Our target is an SRPBCC domain-containing protein from Chlorella, and the sequence may be one domain of it.

Target sequence: MGLLTGNICTEIDIDASPDAVWAVLADGGRYADWNPFITQLDGELKAGGKLTMTAKPPGHSGGTFKPTLLTVAPGKELRWRGSLPIPGLFVGEHYFVLEPSAAGKTHLIHGENFKGLLVPMVGGMLKATEVGFSEMNSALKKRVEAAAAAK

Against it we set a 64-residue minibinder.

Starting design: QDIIEFFEELLENDNFKALAEVLKEVLEILKEFIEKGDDKGSNPFMEEIEEEIEKYLEKLEKAQ

Co-folded model of the target and the binder:
């Protein structure tokens, strides 16, 4: 495919329903309480909405971005697209897909498709971002499952 | 969109001279963003990106 494209894809099984996972995932105002990778997610969750999103890959400074939501499908999919201010430098489409895996359980697919001139230049940062995705997945699992157990 | 395809063609054809010229322009723009300092939350990230581009540009110029 294209030489300036790439993908990060992580997965995790969560012992809670897709609606329970969604309740935590969609509550952007609480991300700083639990999320080691995305420390801020502010904005209205609707297709076309703008977010203020702060991400911090392990070992890197991280940054604050203003992506646009593409999909907000409760219990199913959260997806947004962001880019750097310089055209063609980097565009990423970040997604969370929630699949029912058994009664009351969820398989989460958490990834990003990206492209741009930076891709061959920032492999270390992209590897750190993949680790950050996995750390977020584990933290999401813990928070969702703790909430389910308290009921 | 179209500009990413242009960059891909440069890489596919090993057009490192044109790519280096593009990267020099990108660096000038980044330096202006960083110098203006208007987005404090983004400056450390943009500085890190600038450094990565500078390293890549050096590799392109040495390969010529």
């Amino acid at each position: 495919m294209g030489l300036l494209t790439g993908n990060i894809c992580t997965e995790i099984d969560i012992d809670a329903s897709p609606d329970a996972v969604w309740a935590v995932l969609a509550d952007g105002g609480r991300y700083a309480d639990w999320n080691p990778f995305i420390t801020q997610l502010d904005g209205e969750l609707k297709a076309g909405g703008k977010l203020t999103m702060t991400a911090k890959p392990p070992g890197h400074s991280g940054g604050t971005f203003k992506p646009t939501l593409l999909t907000v499908a409760p219990g199913k999919e959260l997806r947004w697209r962001g880019s750097l201010p310089i055209p063609g430098l980097f565009v990423g489409e970040h997604y969370f897909v929630l699949e029912p895996s058994a009664a009351g359980k969820t398989h989460l697919i958490h990834g990003e498709n990206f492209k741009g001139l930076l891709v061959p230049m920032v492999g270390g940062m992209l590897k750190a971002t993949e680790v950050g995705f996995s750390e977020m997945n584990s933290a999401l699992k813990k928070r969702v499952e703790a909430a389910a157990a308290a009921k | 969109q179209d500009i990413i395809e242009f960059f891909e063609e440069l890489l596919e054809n090993d057009n490192f001279k044109a790519l280096a010229e593009v990267l020099k322009e990108v660096l000038e723009i980044l330096k202006e963003f960083i110098e203006k300092g208007d987005d404090k939350g983004s400056n450390p990230f943009m500085e890190e990106i600038e450094e990565e581009i500078e390293k890549y540009l050096e590799k392109l110029e040495k390969a010529q």

How does this design sit? Three helices share the work. On helix 1, the binder's Ile4, Phe7, Glu8 and Leu11 gather around target residues Leu4, Gly88, Lys115 and Leu117. On helix 2, Leu23 lies against target Leu117 and Met121, Val26 meets Leu89, and Ile29, Leu30 and Phe33 cover the loop at Pro85 and Ile86. Helix 3 is the longest stretch: Phe45 sits among target Gly62, Phe65, Leu84 and Met125, Glu48 hydrogen-bonds to His60, and Ile49, Glu52, Ile53 and Tyr56 run along target residues 118 to 125.

Everything here, structures and outcomes alike, is computed; nothing has been measured at the bench. We change the binder step by step, always starting from the incumbent, the best design so far.

## Y56F

What happens if Tyr56, on helix 3, loses its hydroxyl and becomes phenylalanine? Almost nothing: the variant is level with the incumbent by the score, and the starting design stays. Tyr56 lies against target Pro120 and Met121, while Phe56 keeps only Met121. Both rings are aromatic and similar in size, which probably explains why so little changes.

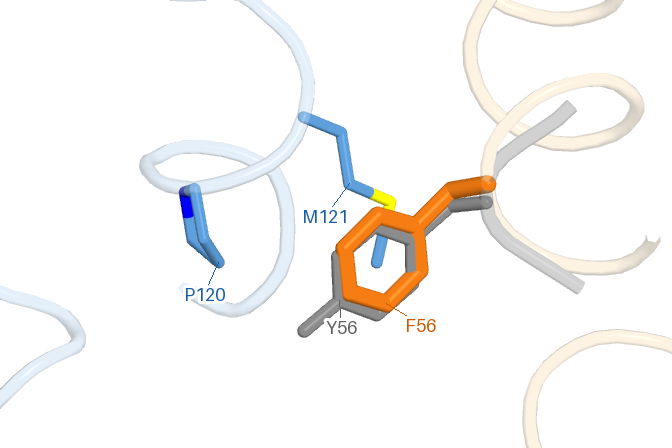
Y56F beside target residues Pro120 and Met121, with the old side chain in gray, the new one in orange and the target in blue. Only one of the repeated predictions is pictured each time, with dashes for its possible hydrogen bonds; some don't hold up in repeat predictions, and the text doesn't count them.

## E12R

Glu12 is on helix 1. What if its negative charge becomes a positive one? This mutation is expected to help: the variant is superior by the score and becomes the incumbent. Yet Glu12 only grazes target Leu3, and Arg12 does the same. The contacts don't explain the gain.

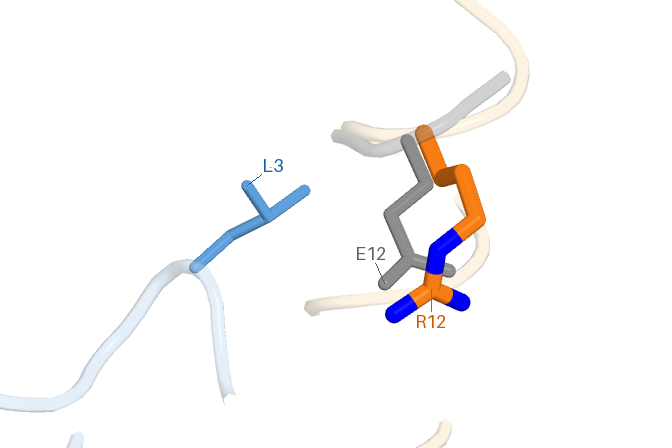
E12R, with target residue Leu3.

## F7Y + E8N

Now two neighbors on helix 1 change together: Phe7 gains a hydroxyl, and Glu8 becomes the shorter, uncharged asparagine. Does the pair pay off? It is inferior by the score, so the incumbent stays. Tyr7 keeps target Gly88 and Leu117 but loses Leu4. Glu8 had touched target Gly2 and Leu4 and hydrogen-bonded to the backbone of Leu3 and Leu4; Asn8 keeps Leu4 and only the bond to Leu3. The binder's Pro44 picks up target Ser61. A shorter side chain plausibly reaches less, though the pair can't tell us which mutation costs more.

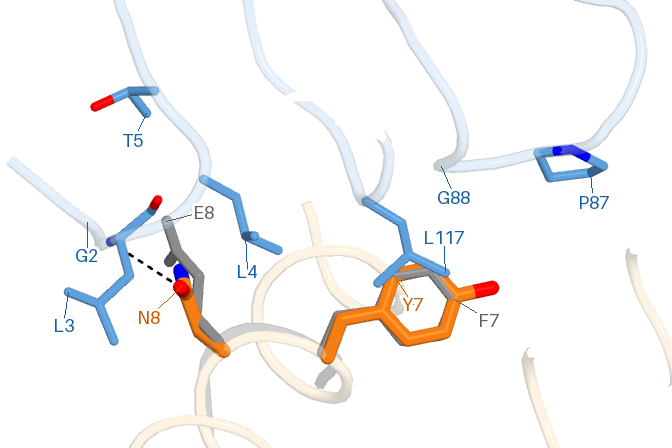
F7Y and E8N, among target residues Gly2, Leu3, Leu4, Thr5, Pro87, Gly88 and Leu117.

## E8W + E48S

Suppose two glutamates go at once: Glu8 on helix 1 becomes a bulky tryptophan, and Glu48 on helix 3 a small serine. Can the design absorb that? By the score it is far inferior, and the incumbent holds. Glu8 had its bonds to the backbone of target Leu3 and Leu4; Glu48 bonded to His60 and the backbone of Ser61, and lay against Met125. The variant has no reliable modelled placement, so its new contacts can't be read. Losing two charged, hydrogen-bonding side chains may be the reason, but their shares remain unknown.

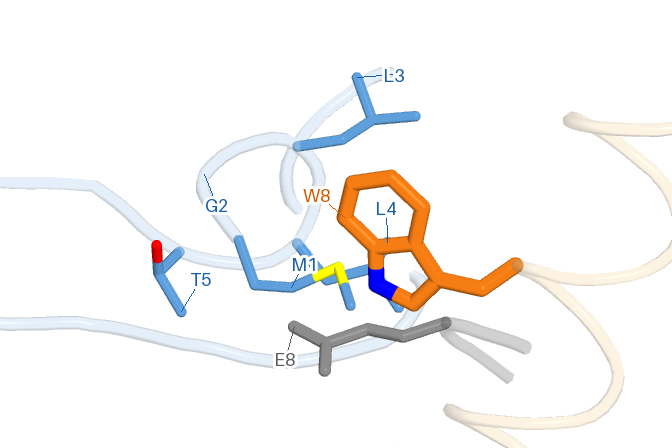
E8W, near target residues Met1, Gly2, Leu3, Leu4 and Thr5.

## F7W + L11E

Staying on helix 1, what if Phe7 grows into tryptophan while Leu11 turns into a charged glutamate? The change is expected to hurt badly, and the incumbent is kept. Phe7 had met target Leu4, Gly88 and Leu117, and Leu11 had rested on Leu3 and Leu4. The model no longer places the binder dependably. A charge put against two leucines is a likely problem, but the larger ring came with it, so neither can be blamed alone.

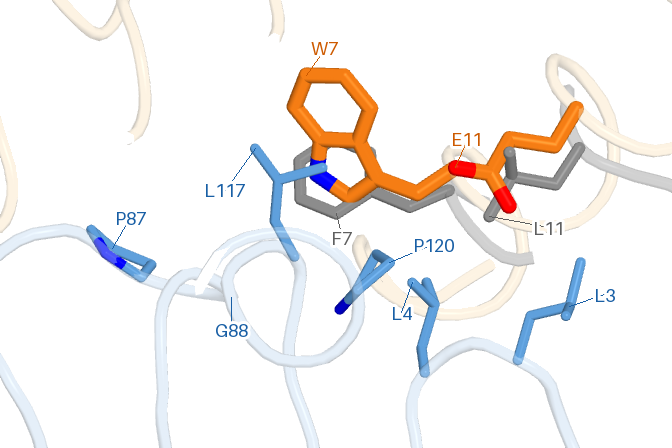
F7W and L11E, near target residues Leu3, Leu4, Pro87, Gly88, Leu117 and Pro120.

## L23Q + F45L

Here one mutation is on helix 2, where Leu23 becomes polar glutamine, and one on helix 3, where Phe45 shrinks to leucine. How much does the design depend on them? Heavily, it seems: the variant is far inferior by the score and is dropped. Leu23 had covered target Leu117 and Met121; Phe45 had filled a spot between Gly62, Phe65, Leu84 and Met125. Once more the predicted pose is unreliable. Lost greasy surface is a fair inference, shared between the two.

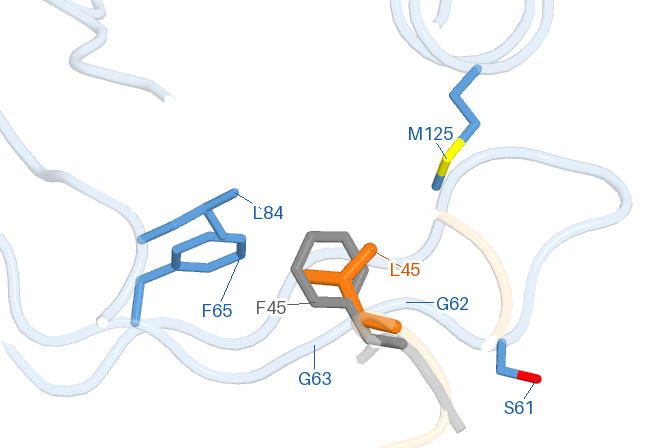
F45L, near target residues Ser61, Gly62, Gly63, Phe65, Leu84 and Met125.

## K17R

Can a mutation matter where the binder doesn't touch the target? Lys17, on helix 2, becomes arginine, keeping its positive charge. The variant is inferior by the score, and the incumbent remains. Neither side chain has a steady target contact, so the interface offers no explanation.

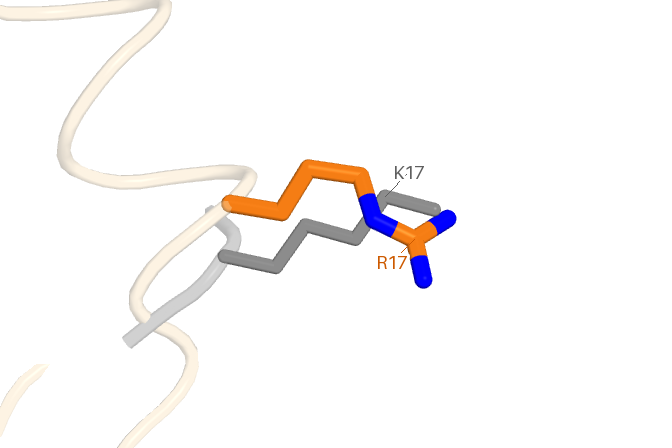
K17R, with no target residue close enough to be drawn.

## Q1S + I29A

Next, Gln1 at the loose front end becomes serine, and Ile29 on helix 2 is trimmed to alanine. Should a smaller side chain at the interface cost us? Here the pair is expected to help: it is superior by the score and becomes the incumbent. Ala29 still meets target Ile86, as Ile29 did, and residue 1 touches nothing steadily before or after. Elsewhere, Glu48 gains a hydrogen bond to target Ser61, while Phe7 loses Gly88 and Val26 loses Leu89. Alanine's small size seems tolerable here, but the contacts don't clearly account for the gain.

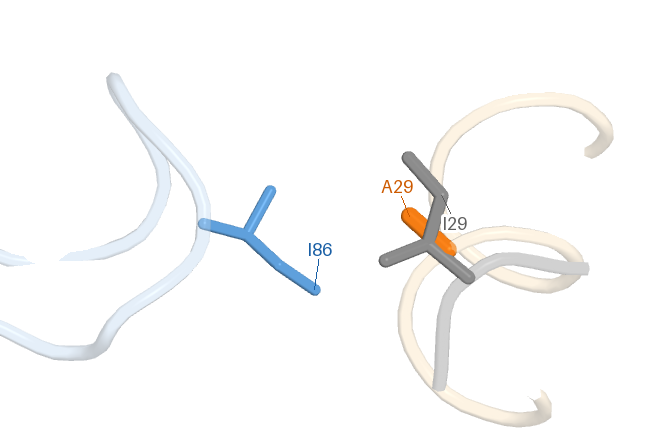
I29A, with target residue Ile86.

## F7Y + F33W

F7Y returns, this time with Phe33 on helix 2 enlarged to tryptophan. Does new company change its fortunes? The variant is superior by the score and takes over as incumbent. Phe7 had been on target Leu4, Leu117 and Met121; Tyr7 is on Gly88 and Leu117. Trp33 stays against Pro85, where a broad aromatic ring plausibly suits a proline. Which mutation earns the gain is not separable.

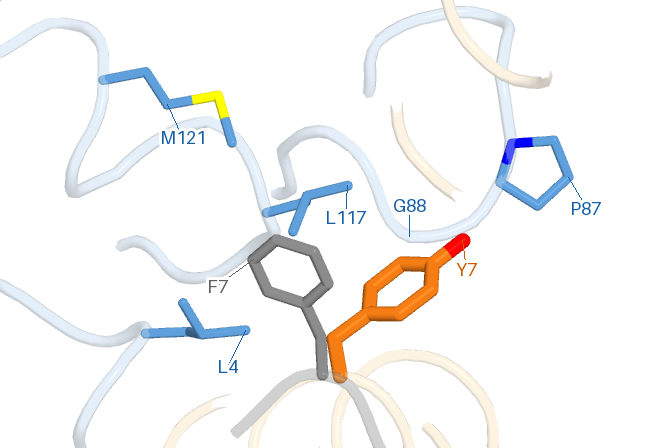
F7Y, among target residues Leu4, Pro87, Gly88, Leu117 and Met121.

## Y7L + S42G

What if Tyr7 gives up its ring for leucine, while Ser42, at the start of helix 3, loses its side chain altogether? This is expected to hurt, and by a wide margin; the incumbent stays. Leu7 trades target Gly88 for Leu4 and keeps Leu117. Ser42 had hydrogen-bonded to the backbone of Thr64, and Gly42 has no steady contact. Ile3 gains Gly88, and Tyr56 loses Pro120. Glycine has no side chain to replace the lost bond, a probable part of the cost, but the ring went too.

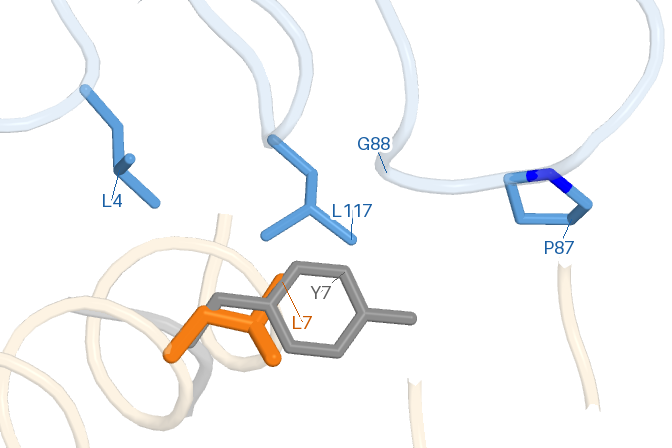
Y7L, among target residues Leu4, Pro87, Gly88 and Leu117.

## L30I + S42L

Take position 42 the other way: Ser42 becomes a greasy leucine, while Leu30 on helix 2 becomes the equally greasy isoleucine. Better or worse? Superior by the score, and the new incumbent. Ile30 keeps target Ile86. Leu42 gives up the serine's hydrogen bond to Thr64 but settles on Phe65, Leu84 and Pro85. Around it, Asp39 forms a salt bridge with target Lys66, and the backbones of Gly41 and Phe45 hydrogen-bond with those of Thr64 and Gly62. Tyr56 loses Pro120. Leucine among nonpolar neighbors is a sensible inference for the gain, though L30I came along.

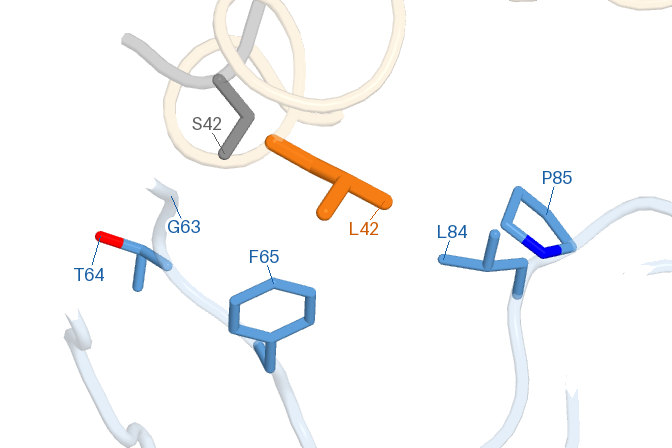
S42L, among target residues Gly63, Thr64, Phe65, Leu84 and Pro85.

## I3L + I4A

At the front of helix 1, Ile3 becomes leucine and Ile4 shrinks to alanine. Can the helix end spare that bulk? The pair is far inferior by the score, and the incumbent stands. Ile3 had only brushed target Pro87 and Gly88, but Ile4 had lain against Leu4, Gly88, Lys115 and Gly116. Both lose steady contact as the whole pose shifts: Tyr7 leaves Gly88 and Glu8 lets go of Leu3 and Leu4, while Leu19 and Ala20 reach Met121 and Leu23 reaches Leu118. Alanine's smaller size probably weakens the hold, but the test is a joint one.

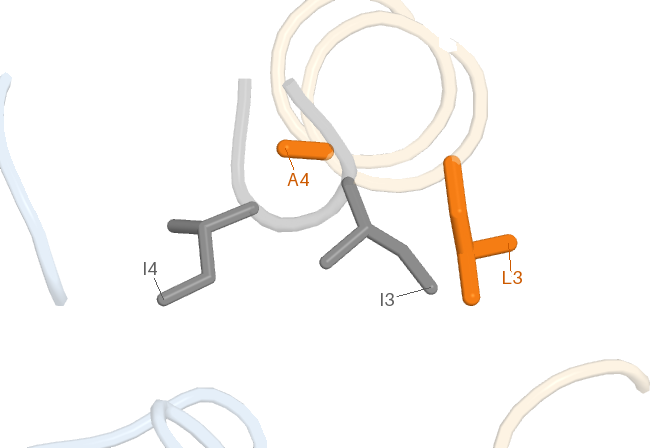
I3L and I4A, with the old binder laid onto the new pose and no target residue close enough to be drawn.

## P44N

Now a single mutation: Pro44, early in helix 3, becomes polar asparagine. How much can one residue at the edge matter? A great deal, by prediction: the variant is far inferior by the score, and the incumbent is kept. Pro44 had only light contact with target Ser61 and Gly62, too little to explain such a drop, and the variant's pose is too uncertain to help.

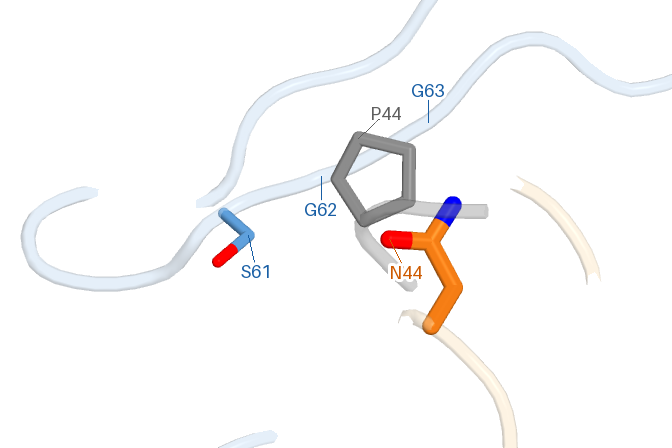
P44N, laid onto the earlier design's pose near target residues Ser61, Gly62 and Gly63.

## L57K

Leu57, on helix 3, has no steady contact with the target. Is it then free to become a charged lysine? Apparently not: the mutation is expected to hurt severely, and the incumbent stays. No lost target contact explains this, and the new pose is not dependable. Swapping a greasy side chain for a charge may upset the binder itself, but that is only an inference.

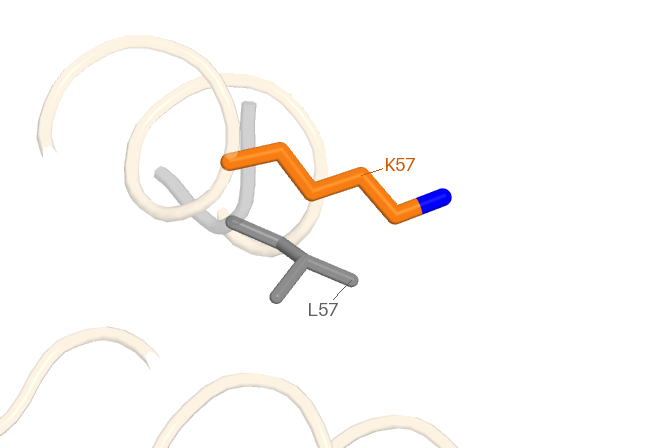
L57K, laid onto the earlier design's pose, with no target residue close enough to be drawn.

## I3L + P44N

What if P44N is paired with I3L? The result is far inferior by the score, with no change of incumbent. Leu3 loses its faint touch on target Pro87 and Gly88, and Asn44 keeps only a trace of Gly62. Further off, Ile4 loses Lys115, Tyr7 loses Gly88, and Glu8 loses its bond to Leu3's backbone. P44N alone was already this costly, so I3L's own effect stays hidden.

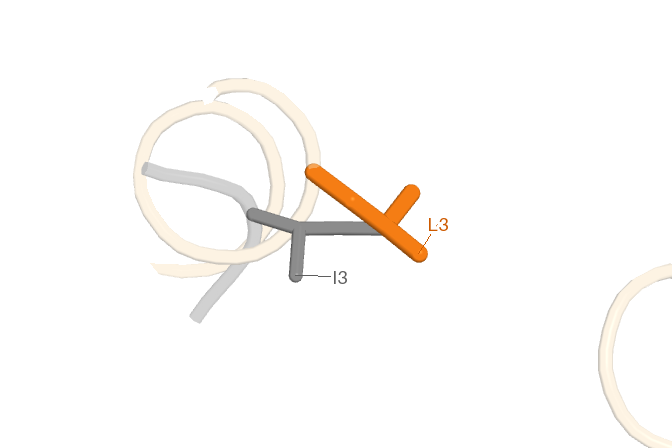
I3L, with the old binder laid onto the new pose and no target residue close enough to be drawn.

## P44N + E52I

Could a greasier helix 3 make up for P44N? Glu52 becomes isoleucine alongside it. The variant is again far inferior by the score, and the incumbent survives. Glu52 had rested on target Val122; where Ile52 goes can't be read from so unsure a pose. With P44N present, E52I gets no fair hearing.

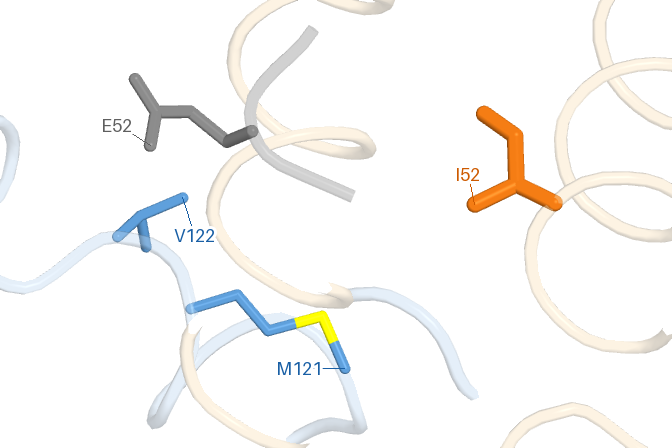
E52I, laid onto the earlier design's pose near target residues Met121 and Val122.

## L23Q + I53F

L23Q comes back with a new partner, Ile53 on helix 3 enlarged to phenylalanine. Can a bigger ring cover for the glutamine? It is expected to hurt greatly, and the incumbent stays. Phe53 keeps target Leu118 and adds Met121, but Gln23 loses both Leu117 and Met121. Ile4 and Val26 lose Leu4 and Leu89, Tyr7 swaps Gly88 for Leu4, and Ile30 gains Leu89. A polar side chain fits poorly beside leucine and methionine, which is the likelier trouble, though not proven by a pair.

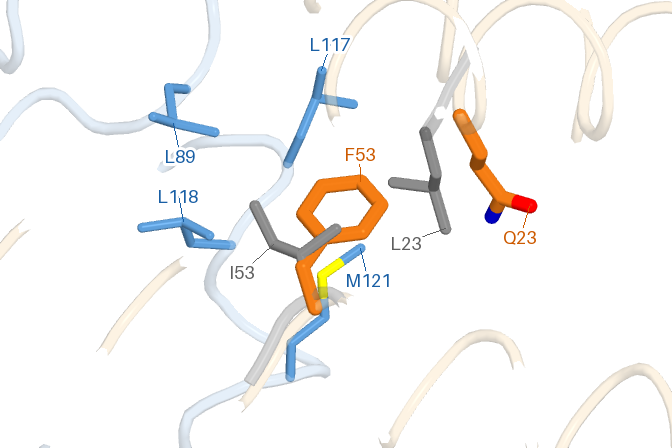
L23Q and I53F, among target residues Leu89, Leu117, Leu118 and Met121.

## I4A + E50L

Finally, I4A is tried with Glu50, on helix 3, turned into leucine. Does position 4 forgive the loss this time? The variant is far inferior by the score, and the incumbent remains. Ala4 keeps a faint touch on target Leu4 and loses Gly88, Lys115 and Gly116; Val26 also loses Leu89. Residue 50 has no steady target contact either way. Lost size at position 4 is a reasonable inference, with E50L's share unknown.

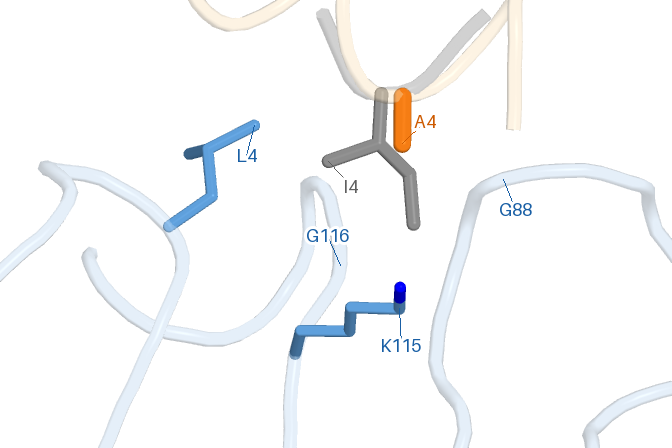
I4A, among target residues Leu4, Gly88, Lys115 and Gly116.

## The design that remains

So who is left standing? The variant with L30I + S42L, which also carries E12R, Q1S, I29A, F7Y and F33W. It is far superior to the starting design by the score, and its modelled interface is confident.

Final design: SDIIEFYEELLRNDNFKALAEVLKEVLEAIKEWIEKGDDKGLNPFMEEIEEEIEKYLEKLEKAQ

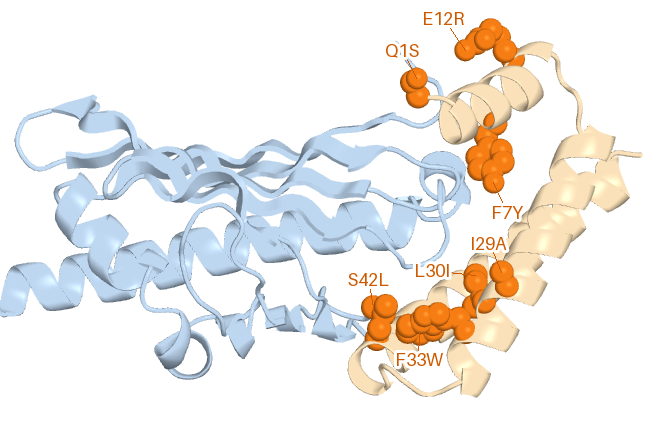
The whole final complex, with the target in pale blue, the binder in pale orange, and the side chains that differ from the start as orange spheres.

## What does this target want?

The predictions favor a mostly greasy face with a few well-placed polar groups. On helix 1, they favor isoleucine at 4, an aromatic ring at 7, glutamate at 8 and leucine at 11. Alanine at 4 fails in two different pairs; the alternatives at 8 and 11 also fail, but always with a partner. Tyrosine at 7 appears in one losing pair and one winning pair, so its own worth is open.

On helix 2, keep leucine at 23: glutamine there does badly with two different partners. Alanine at 29, isoleucine at 30 and tryptophan at 33 all fit the loop at target Pro85 and Ile86, each adopted as part of a pair.

On helix 3, leucine at 42 and phenylalanine at 45 suit the nonpolar patch around target Phe65 and Leu84, and glutamate at 48 suits His60 and Ser61, though none was tested alone. Position 56 accepts tyrosine or phenylalanine.

What should be avoided? Most clearly, asparagine at 44 and lysine at 57, each far inferior on its own, and, less severely, arginine at 17. Arginine at 12 helps alone. For these four the contacts give little explanation, a reminder that touching the target is not all that counts.